# Refining a nanobody against a RING-type E3 ubiquitin transferase

The starting design was a 125-residue nanobody, modelled with its three binding loops (CDRs) against a RING-type E3 ubiquitin transferase from Dreissena polymorpha, possibly a single domain of that protein. All structures and binding outcomes here are computer predictions, and none was measured.

Target sequence: MSASTSRQDLCPICKEEIEISKNNWVAIQWKGVKGINEASVKRKDNLVIEAGTKVHKKCRQHYTNDKSIKSYVEKQSCSSVQKRTTRQSS

Starting nanobody: QVQLVESGGGLVQTGGSLRLSCAASGRTIIDYRIGWFRQAPGKEREFVSSINVLLGSTFYANSVKGRFTISRDNAKNTVYLQMNSLKAEDTAVYYCAALDVYSAGRGNPEAYDYWGQGTQVTVSS

Predicted structure:
Amino acid sequence: MSASTSRQDLCPICKEEIEISKNNWVAIQWKGVKGINEASVKRKDNLVIEAGTKVHKKCRQHYTNDKSIKSYVEKQSCSSVQKRTTRQSS
Amino acid sequence: QVQLVESGGGLVQTGGSLRLSCAASGRTIIDYRIGWFRQAPGKEREFVSSINVLLGSTFYANSVKGRFTISRDNAKNTVYLQMNSLKAEDTAVYYCAALDVYSAGRGNPEAYDYWGQGTQVTVSS
């Protein structure tokens, strides 16, 4: 919503605003890019980021965590098995 | 997968307070956005509040801003909704719901994958 935020400072992982004045974000450098992109491959969620992208520190940590990845993949496997009439409406 | 159980509903007078709890089991809540929704008889389920448990960021419907506060206790795997200055229009069944933490924050109940059974809140004058 442009009324609530008009800046492009959104964390691409969680899709929530990054408040530049807070100490809870980082600009990802190339090693961090590699880690996030590797996690995206494991998650099969098509997230691709570039060096310099701002992310929340907690999102980066959680997104690349092996237990969190496993939990996510398990949820997606369960969802992909269920075939319902509602899969197109969102 | 994740199971959600609401508690803390009841009968309260206008101006009063209640605290609802959403206790989660099966999965840690840090993997989810937890939302509170409510439904009054004959009306559609409406968004009340949500929290990104990982970040602690919160969102509120305009009708409850300043009166309701959502919070989390990760050690207890529980999300709370503190409801103050209650009004008759707050009377409803309150549900907690879970959506993957990295899904876009939606106020649409159809986007949420997991739901509790609901707890009744009745505000009388």

Numbering runs sequentially along each chain rather than by an antibody scheme. Target residues are labelled as such, and all others belong to the nanobody.

CDR1 lay along the target's helical residues H62, S71, E74 and K75. CDR2 reached target E16, H56, K58 and C59, while CDR3 placed Y102 between the target's I13–K15 loop and the helix bearing H62 and Y63. Each step modified the best design so far, called the current lead.

## Step 1. Position 32

The first substitution was Y to L at position 32, where the tyrosine packed against target K75. The variant ranked lower.

L32 made no lasting contact, and the salt bridge from R27 to target E74 disappeared. A flat ring probably supports the lysine's long hydrocarbon stem better than a shorter, branched side chain does.

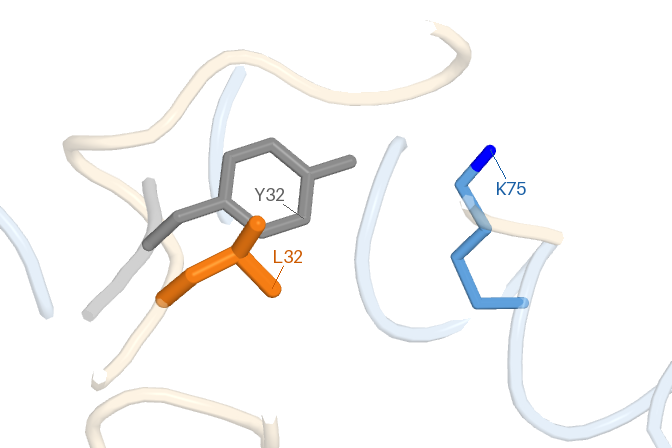
Y to L at position 32 beside target K75, with the old side chain gray, the new one orange and target residues blue. Each close-up shows one of several predicted models, with close polar atoms joined by dashes; the text goes by what most predictions agree on, which may be fewer bonds.

## Step 2. Positions 52, 54 and 106

This step combined N to R at position 52, L to Q at position 54 and R to F at position 106. N52 had hydrogen-bonded to target E16, L54 had rested on target K58, C59 and H62, and R106 had no regular partner. The combination was predicted to impair binding severely.

No reliable pose emerged. Arginine may have been too large for position 52, but the cause could not be isolated.

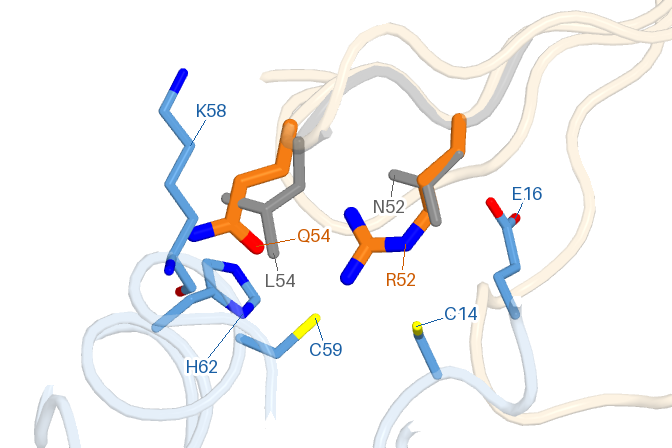
N to R at position 52 and L to Q at position 54, overlaid on the earlier pose near target E16, K58 and H62.

## Step 3. Positions 27, 32 and 33

The substitutions were R to Y at position 27, Y to F at position 32 and R to K at position 33. R27 and R33 had formed salt bridges with target E74 and E16 respectively, and Y32 had lain against target K75. The variant was predicted to improve binding and became the current lead.

Y27 and F32 both packed on target K75. K33 kept the salt bridge, packed against target E16 and hydrogen-bonded to the backbone of target C14, while A104 gained contact with target K15. Either the aromatic pair or the better-connected lysine could explain the gain.

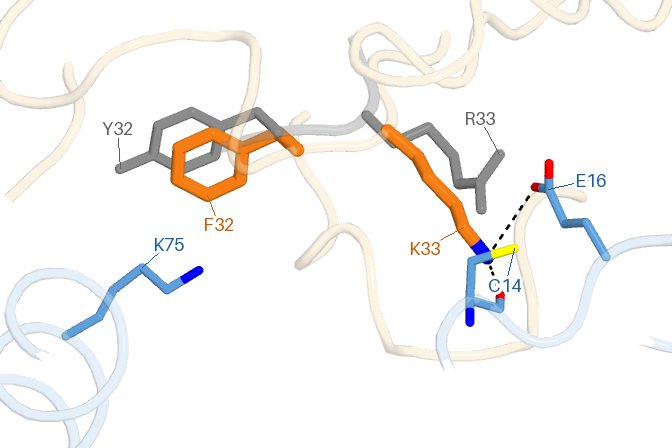
R to K at position 33 and Y to F at position 32, with target C14, E16 and K75.

## Step 4. Position 110

E110, which had no consistent target contact, underwent the substitution E to L at position 110. It was predicted to be tolerated, with little change in rank, and the current lead stayed.

The leucine also found no partner, which probably explains why losing the charge mattered so little.

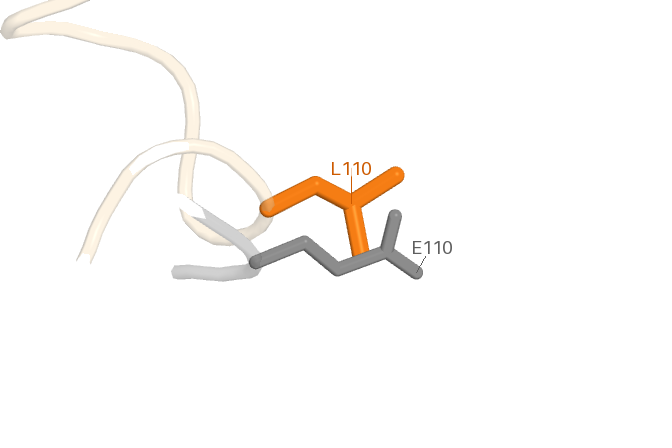
E to L at position 110, with no target residue near enough to show.

## Step 5. Positions 100 and 103

D to R at position 100 accompanied S to D at position 103. D100 had packed on target Y72 and paired with target K75, whereas S103 only grazed target C14. The variant scored below the current lead.

R100 merely brushed target Q76 and S79, D103 remained marginal, and D31 lost its hydrogen bond to target S71. Reversing a charge next to the target's lysine was the likelier cause.

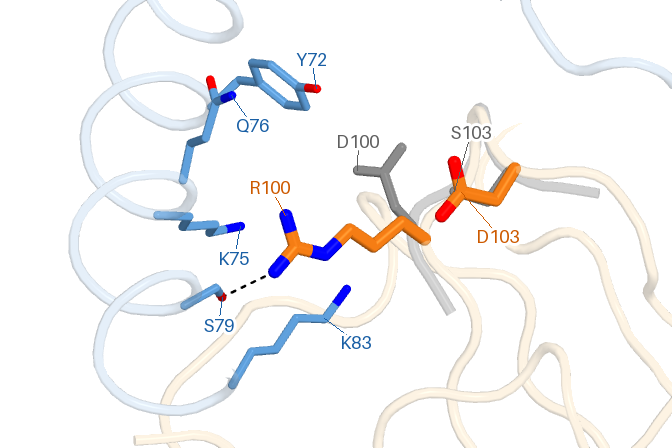
D to R at position 100 and S to D at position 103, with target Y72, K75, Q76 and S79.

## Step 6. Positions 101, 102 and 108

This variant carried V to P at position 101, Y to F at position 102 and N to E at position 108. V101 had skimmed target C14 and H62, and N108 had no steady contact. Y102 had packed on target I13, R43, H62 and Y63, with hydrogen bonds to the last two and to target K15. The set was predicted to destabilize the complex strongly.

F102 packed extensively but kept only the backbone hydrogen bond to target K15. P101 and E108 added nothing, and K33 lost its hold on target C14 and E16. Proline may have distorted CDR3, although its effect was not separated from the others.

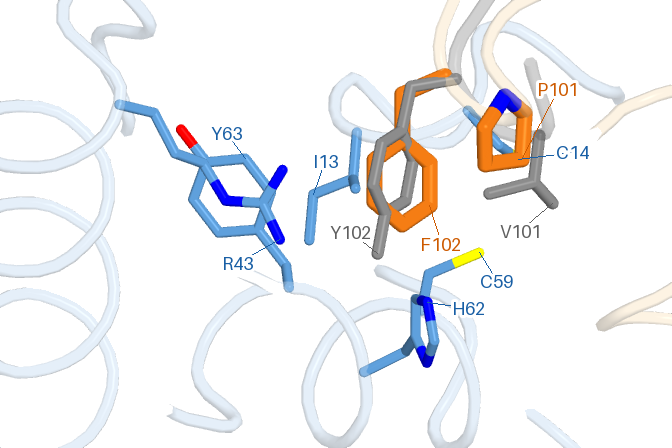
V to P at position 101 and Y to F at position 102, near target I13, C14, H62 and Y63.

## Step 7. Positions 54 and 59

L to N at position 54 was paired with F to Y at position 59. The leucine had covered target K58, C59 and H62, and the phenylalanine had packed on target E16. The variant ranked higher and was carried forward as the current lead.

N54 still packed on target K58 and H62 and added a hydrogen bond to that lysine's backbone. Y59 kept its ring contact and hydrogen-bonded to target E16 and E17. Both substitutions supplied polar groups while retaining packing, so either may have helped.

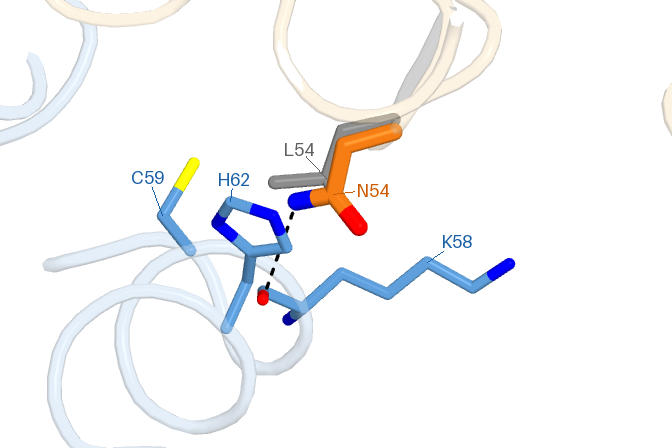
L to N at position 54, with target K58, C59 and H62.

## Step 8. Positions 31 and 100

Two aspartates were replaced, D to Y at position 31 and D to F at position 100. D31 had hydrogen-bonded to target H62 and S71, while D100 had contacted target Y72 and K75. The variant scored far below the current lead.

It could not be placed confidently on the target. Exchanging small acids for bulky rings plausibly crowded this surface and removed charge complementarity.

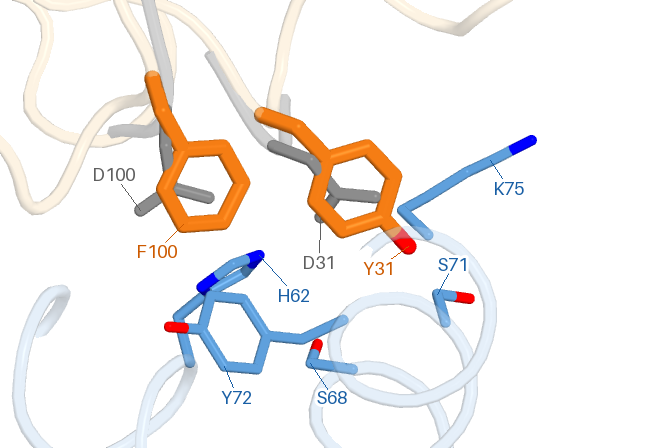
D to Y at position 31 and D to F at position 100, with target H62, S71, Y72 and K75.

## Step 9. Positions 54 and 102

Next came N to E at position 54 and Y to W at position 102. N54 had bonded to the backbone of target K58, and Y102 had spanned target I13, C14, R43, H62 and Y63. The pair was predicted to be highly damaging.

E54 packed on target K58 without a hydrogen bond or salt bridge. W102 reached target Y72, but D31 and S57 lost hydrogen bonds to target S71 and E16. The larger ring may have displaced neighboring loops, and glutamate cannot replace asparagine as a side-chain hydrogen-bond donor.

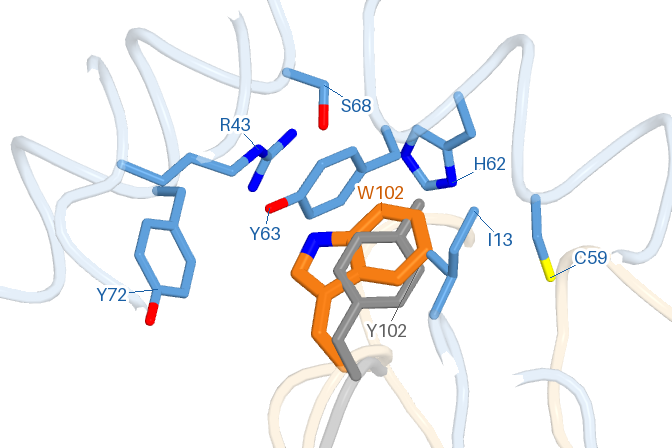
Y to W at position 102, among target I13, H62, Y63 and Y72.

## Step 10. Positions 31 and 102

D to T at position 31 was combined with Y to G at position 102. The aspartate had bonded to target H62 and S71, and the tyrosine had packed broadly between the target's loop and helix. The variant ranked about level with the current lead, which was retained.

T31 hydrogen-bonded to target K75, and Y27 gained packing on target S71. G102 kept only the backbone bond to target K15. The ring therefore seemed dispensable, unless the gains in CDR1 masked its loss.

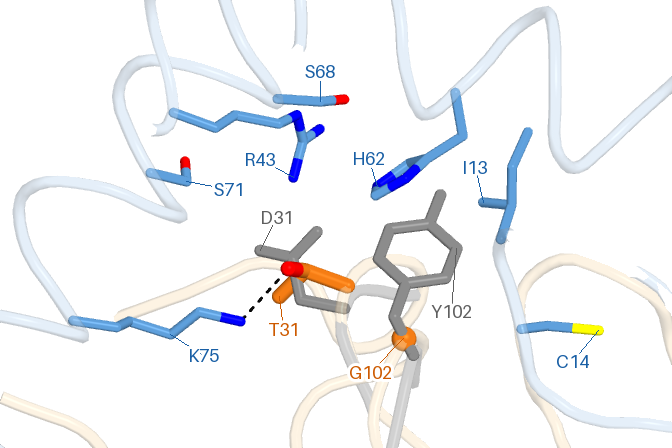
Y to G at position 102 and D to T at position 31, with target I13, H62, S71 and K75.

## Step 11. Positions 27 and 31

This step made Y to R at position 27, where the ring lay on target K75, and D to L at position 31, where the acid bonded to target H62 and S71. The variant ranked much lower.

Both new residues made only glancing contact, and R27 did not recover its original salt bridge. Y102 also lost packing on target C14 and H62. Removing aromatic packing and hydrogen bonds together probably loosened CDR1.

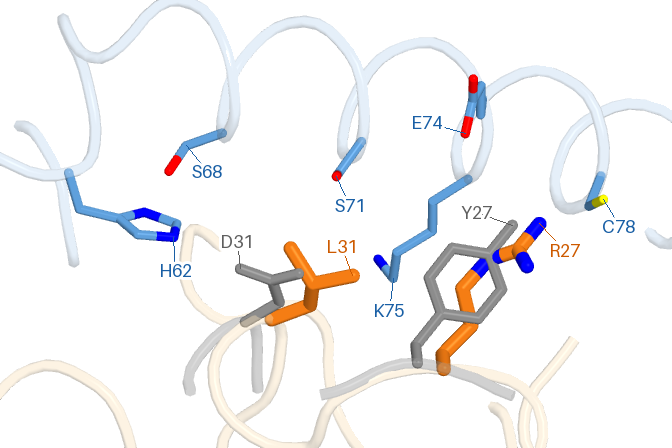
Y to R at position 27 and D to L at position 31, near target H62, S71, E74 and K75.

## Step 12. Position 55

The substitution L to E at position 55 replaced a side chain that rested on target H56. It was predicted to impair binding.

E55 packed on target H56 and C59 and hydrogen-bonded to target N24, but N52 and S57 lost contacts with target E16. The added acid may have repelled that glutamate, at a cost exceeding the local gains.

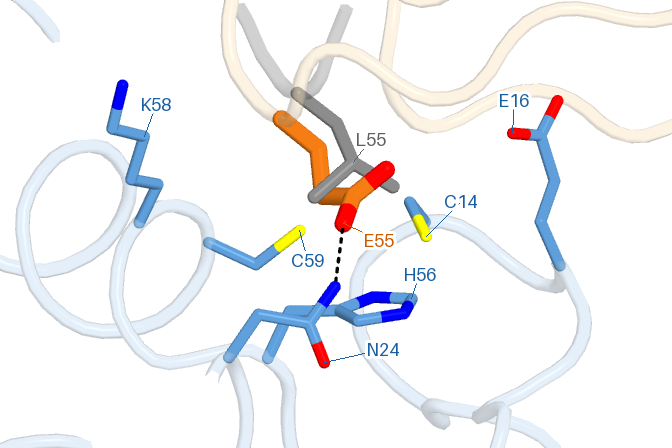
L to E at position 55, with target E16, N24, H56 and C59.

## Step 13. Positions 31, 55 and 106

The substitutions were D to Y at position 31, L to N at position 55 and R to V at position 106. D31 had bonded to target H62 and S71, L55 had packed on target H56, and R106 had by now formed a salt bridge with target E17. Together they were predicted to destabilize the complex greatly.

No dependable pose was found. Step 8 had also included Y31, which cast suspicion on bulk at that position without proving it responsible.

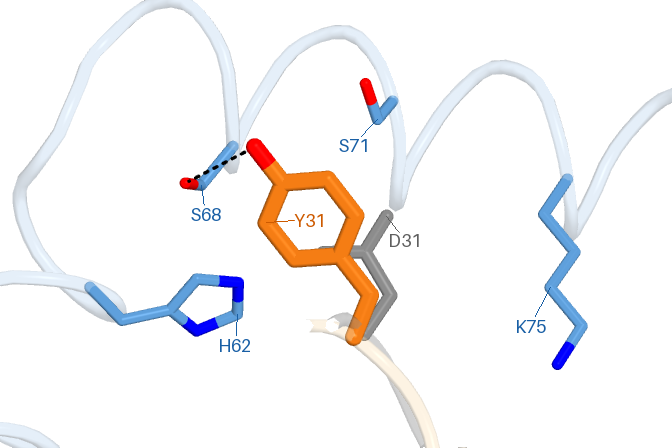
D to Y at position 31, with target H62, S68, S71 and K75.

## Step 14. Position 102

Y to T at position 102 was made alone. The tyrosine had packed on target I13, C14, R43, H62 and Y63 and held a backbone bond to target K15. The substitution was predicted to be advantageous, and this variant became the current lead.

T102 retained just the packing on target I13 and the backbone bond, while Y27 extended its packing to target S71 and E74. A compact residue may have let CDR1 settle against the helix, consistent with the similar Y27 contact seen with glycine in step 10. Extensive contact by one side chain was thus a poor guide to overall fit.

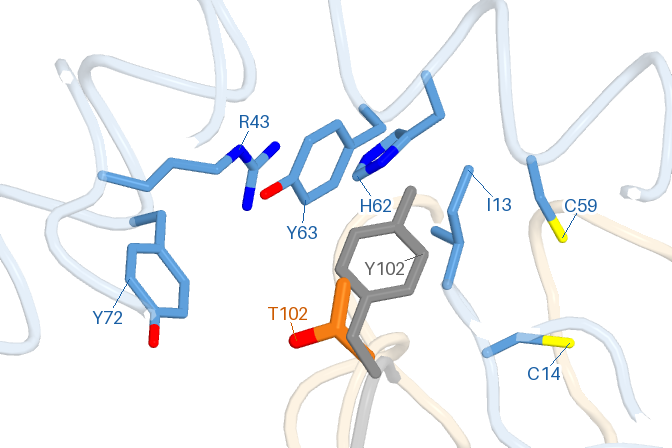
Y to T at position 102, near target I13, C14, H62 and Y63.

## Step 15. Position 57

S57 had hydrogen-bonded to target E16 before the substitution S to Y at position 57. The variant scored about the same, leaving the current lead in place.

Y57 packed on target E16 and H56 and hydrogen-bonded to target N24 and H56. These gains may have been offset by losing the serine's bond and the packing of N52 on target E16.

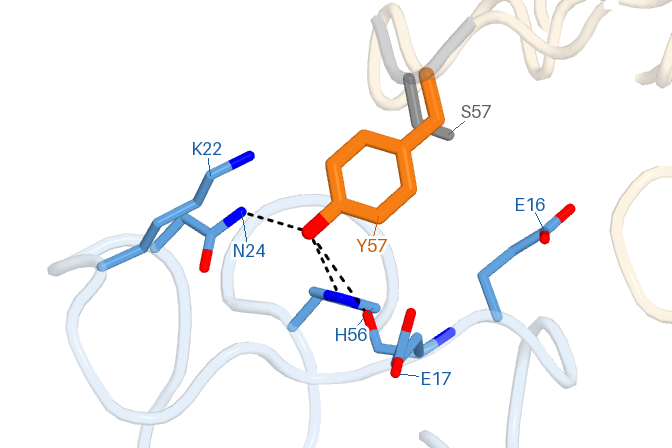
S to Y at position 57, with target E16, N24 and H56.

## Step 16. Positions 33 and 52

K to Y at position 33 came with N to Q at position 52. Both original residues had packed on target E16, and K33 had also formed a salt bridge with it and bonded to the backbone of target C14. The variant ranked far lower.

Its pose was too uncertain to interpret. Losing the positive charge while enlarging both residues around the glutamate was a plausible cause.

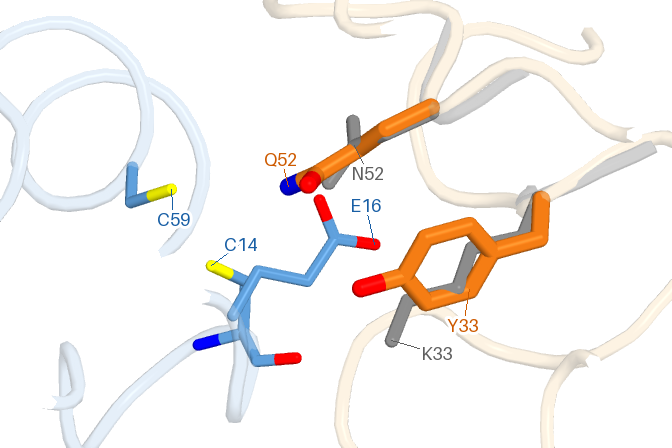
K to Y at position 33 and N to Q at position 52, overlaid on the earlier pose with target C14, E16 and C59.

## Step 17. Positions 27, 52 and 54

This step introduced Y to R at position 27, N to L at position 52 and N to L at position 54. Y27 had covered target S71, E74 and K75, N52 had touched target E16, and N54 had bonded to the backbone of target K58. The variant scored below the current lead.

L52 packed on target C14 and E16, and L54 on target K58, C59 and H62. However, R27 scarcely reached the helix, F32 left target K75, and the hydrogen bonds from positions 54 and 57 vanished. Extra hydrophobic contact apparently failed to repay these losses.

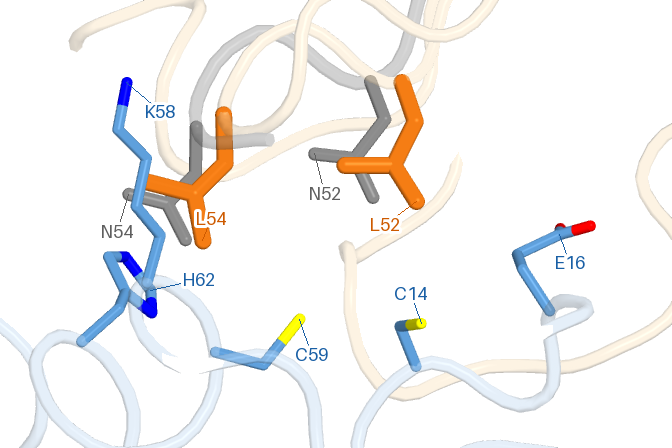
N to L at positions 52 and 54, with target C14, E16, K58, C59 and H62.

## Step 18. Positions 101 and 110

V to Y at position 101 was joined by E to Y at position 110. V101 had lightly touched target C14 and H62, and E110 had grazed target R87. The pair was predicted to be damaging.

Y101 packed on target I13 and H62 and bonded to the backbone of target Y63, much as Y102 once had. Y110 found no partner, and Y27 lost packing on target E74. Returning a ring to this site may have undone the benefit of step 14.

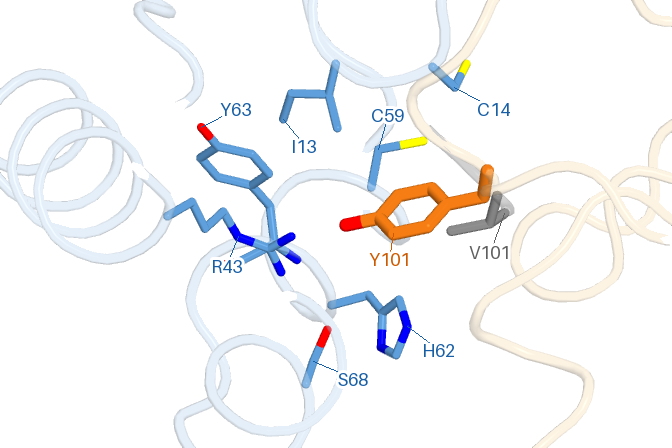
V to Y at position 101, with target I13, H62 and Y63.

## Step 19. Position 32

F to N at position 32 replaced a ring that packed on target K75. The variant ranked lower.

N32 hardly reached the lysine, and Y27 lost its packing on target S71, E74 and K75, although D100 regained a salt bridge to target K75. Together with step 1, this suggested that a ring at position 32 both contacts the target and positions residue 27.

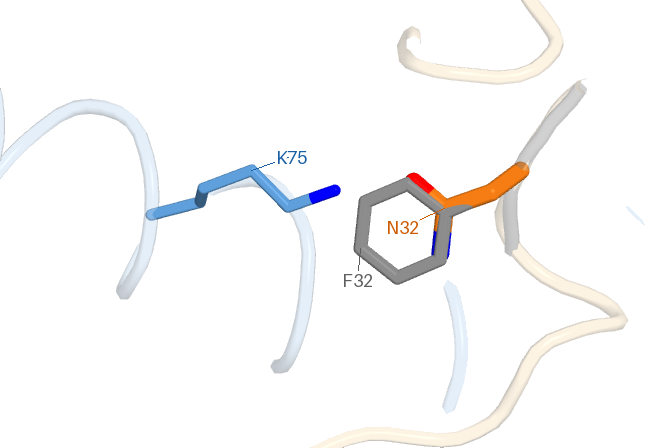
F to N at position 32, beside target K75.

## The final design

The best design came from step 14 and carried Y27, F32, K33, N54, Y59 and T102, accumulated in steps 3, 7 and 14. It ranked far above the starting design, with a confidently predicted interface.

Final nanobody: QVQLVESGGGLVQTGGSLRLSCAASGYTIIDFKIGWFRQAPGKEREFVSSINVNLGSTYYANSVKGRFTISRDNAKNTVYLQMNSLKAEDTAVYYCAALDVTSAGRGNPEAYDYWGQGTQVTVSS

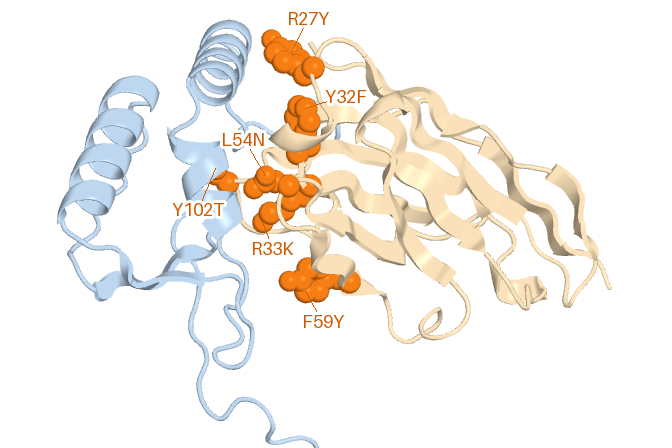
The final complex, with the target pale blue, the nanobody pale orange and side chains that differ from the start as orange spheres.

## What this target wants from a binder

Along the target helix bearing S71, E74 and K75, the predictions favored aromatic residues at positions 27 and 32. They also favored a small polar residue at position 31, such as aspartate bonding to target H62 and S71, and retaining D100 against target Y72.

Around target E16, they favored a positive charge at position 33, supported by N52 and hydrogen-bond donors at positions 57 and 59. Nearby, the preferred arrangement had N54 bonding to the backbone of target K58 and L55 resting on target H56. At position 102, compact threonine was preferred to tyrosine, keeping the backbone bond to target K15 and contact with target I13.

The predictions argued most directly against leucine or asparagine at position 32 and glutamate at position 55. Combined substitutions also warned, less conclusively, against bulky residues at positions 31 and 52, a positive charge at position 100, and proline or large rings at positions 101 and 102. Overall, they favored side chains that fitted their own site while preserving their neighbors' contacts.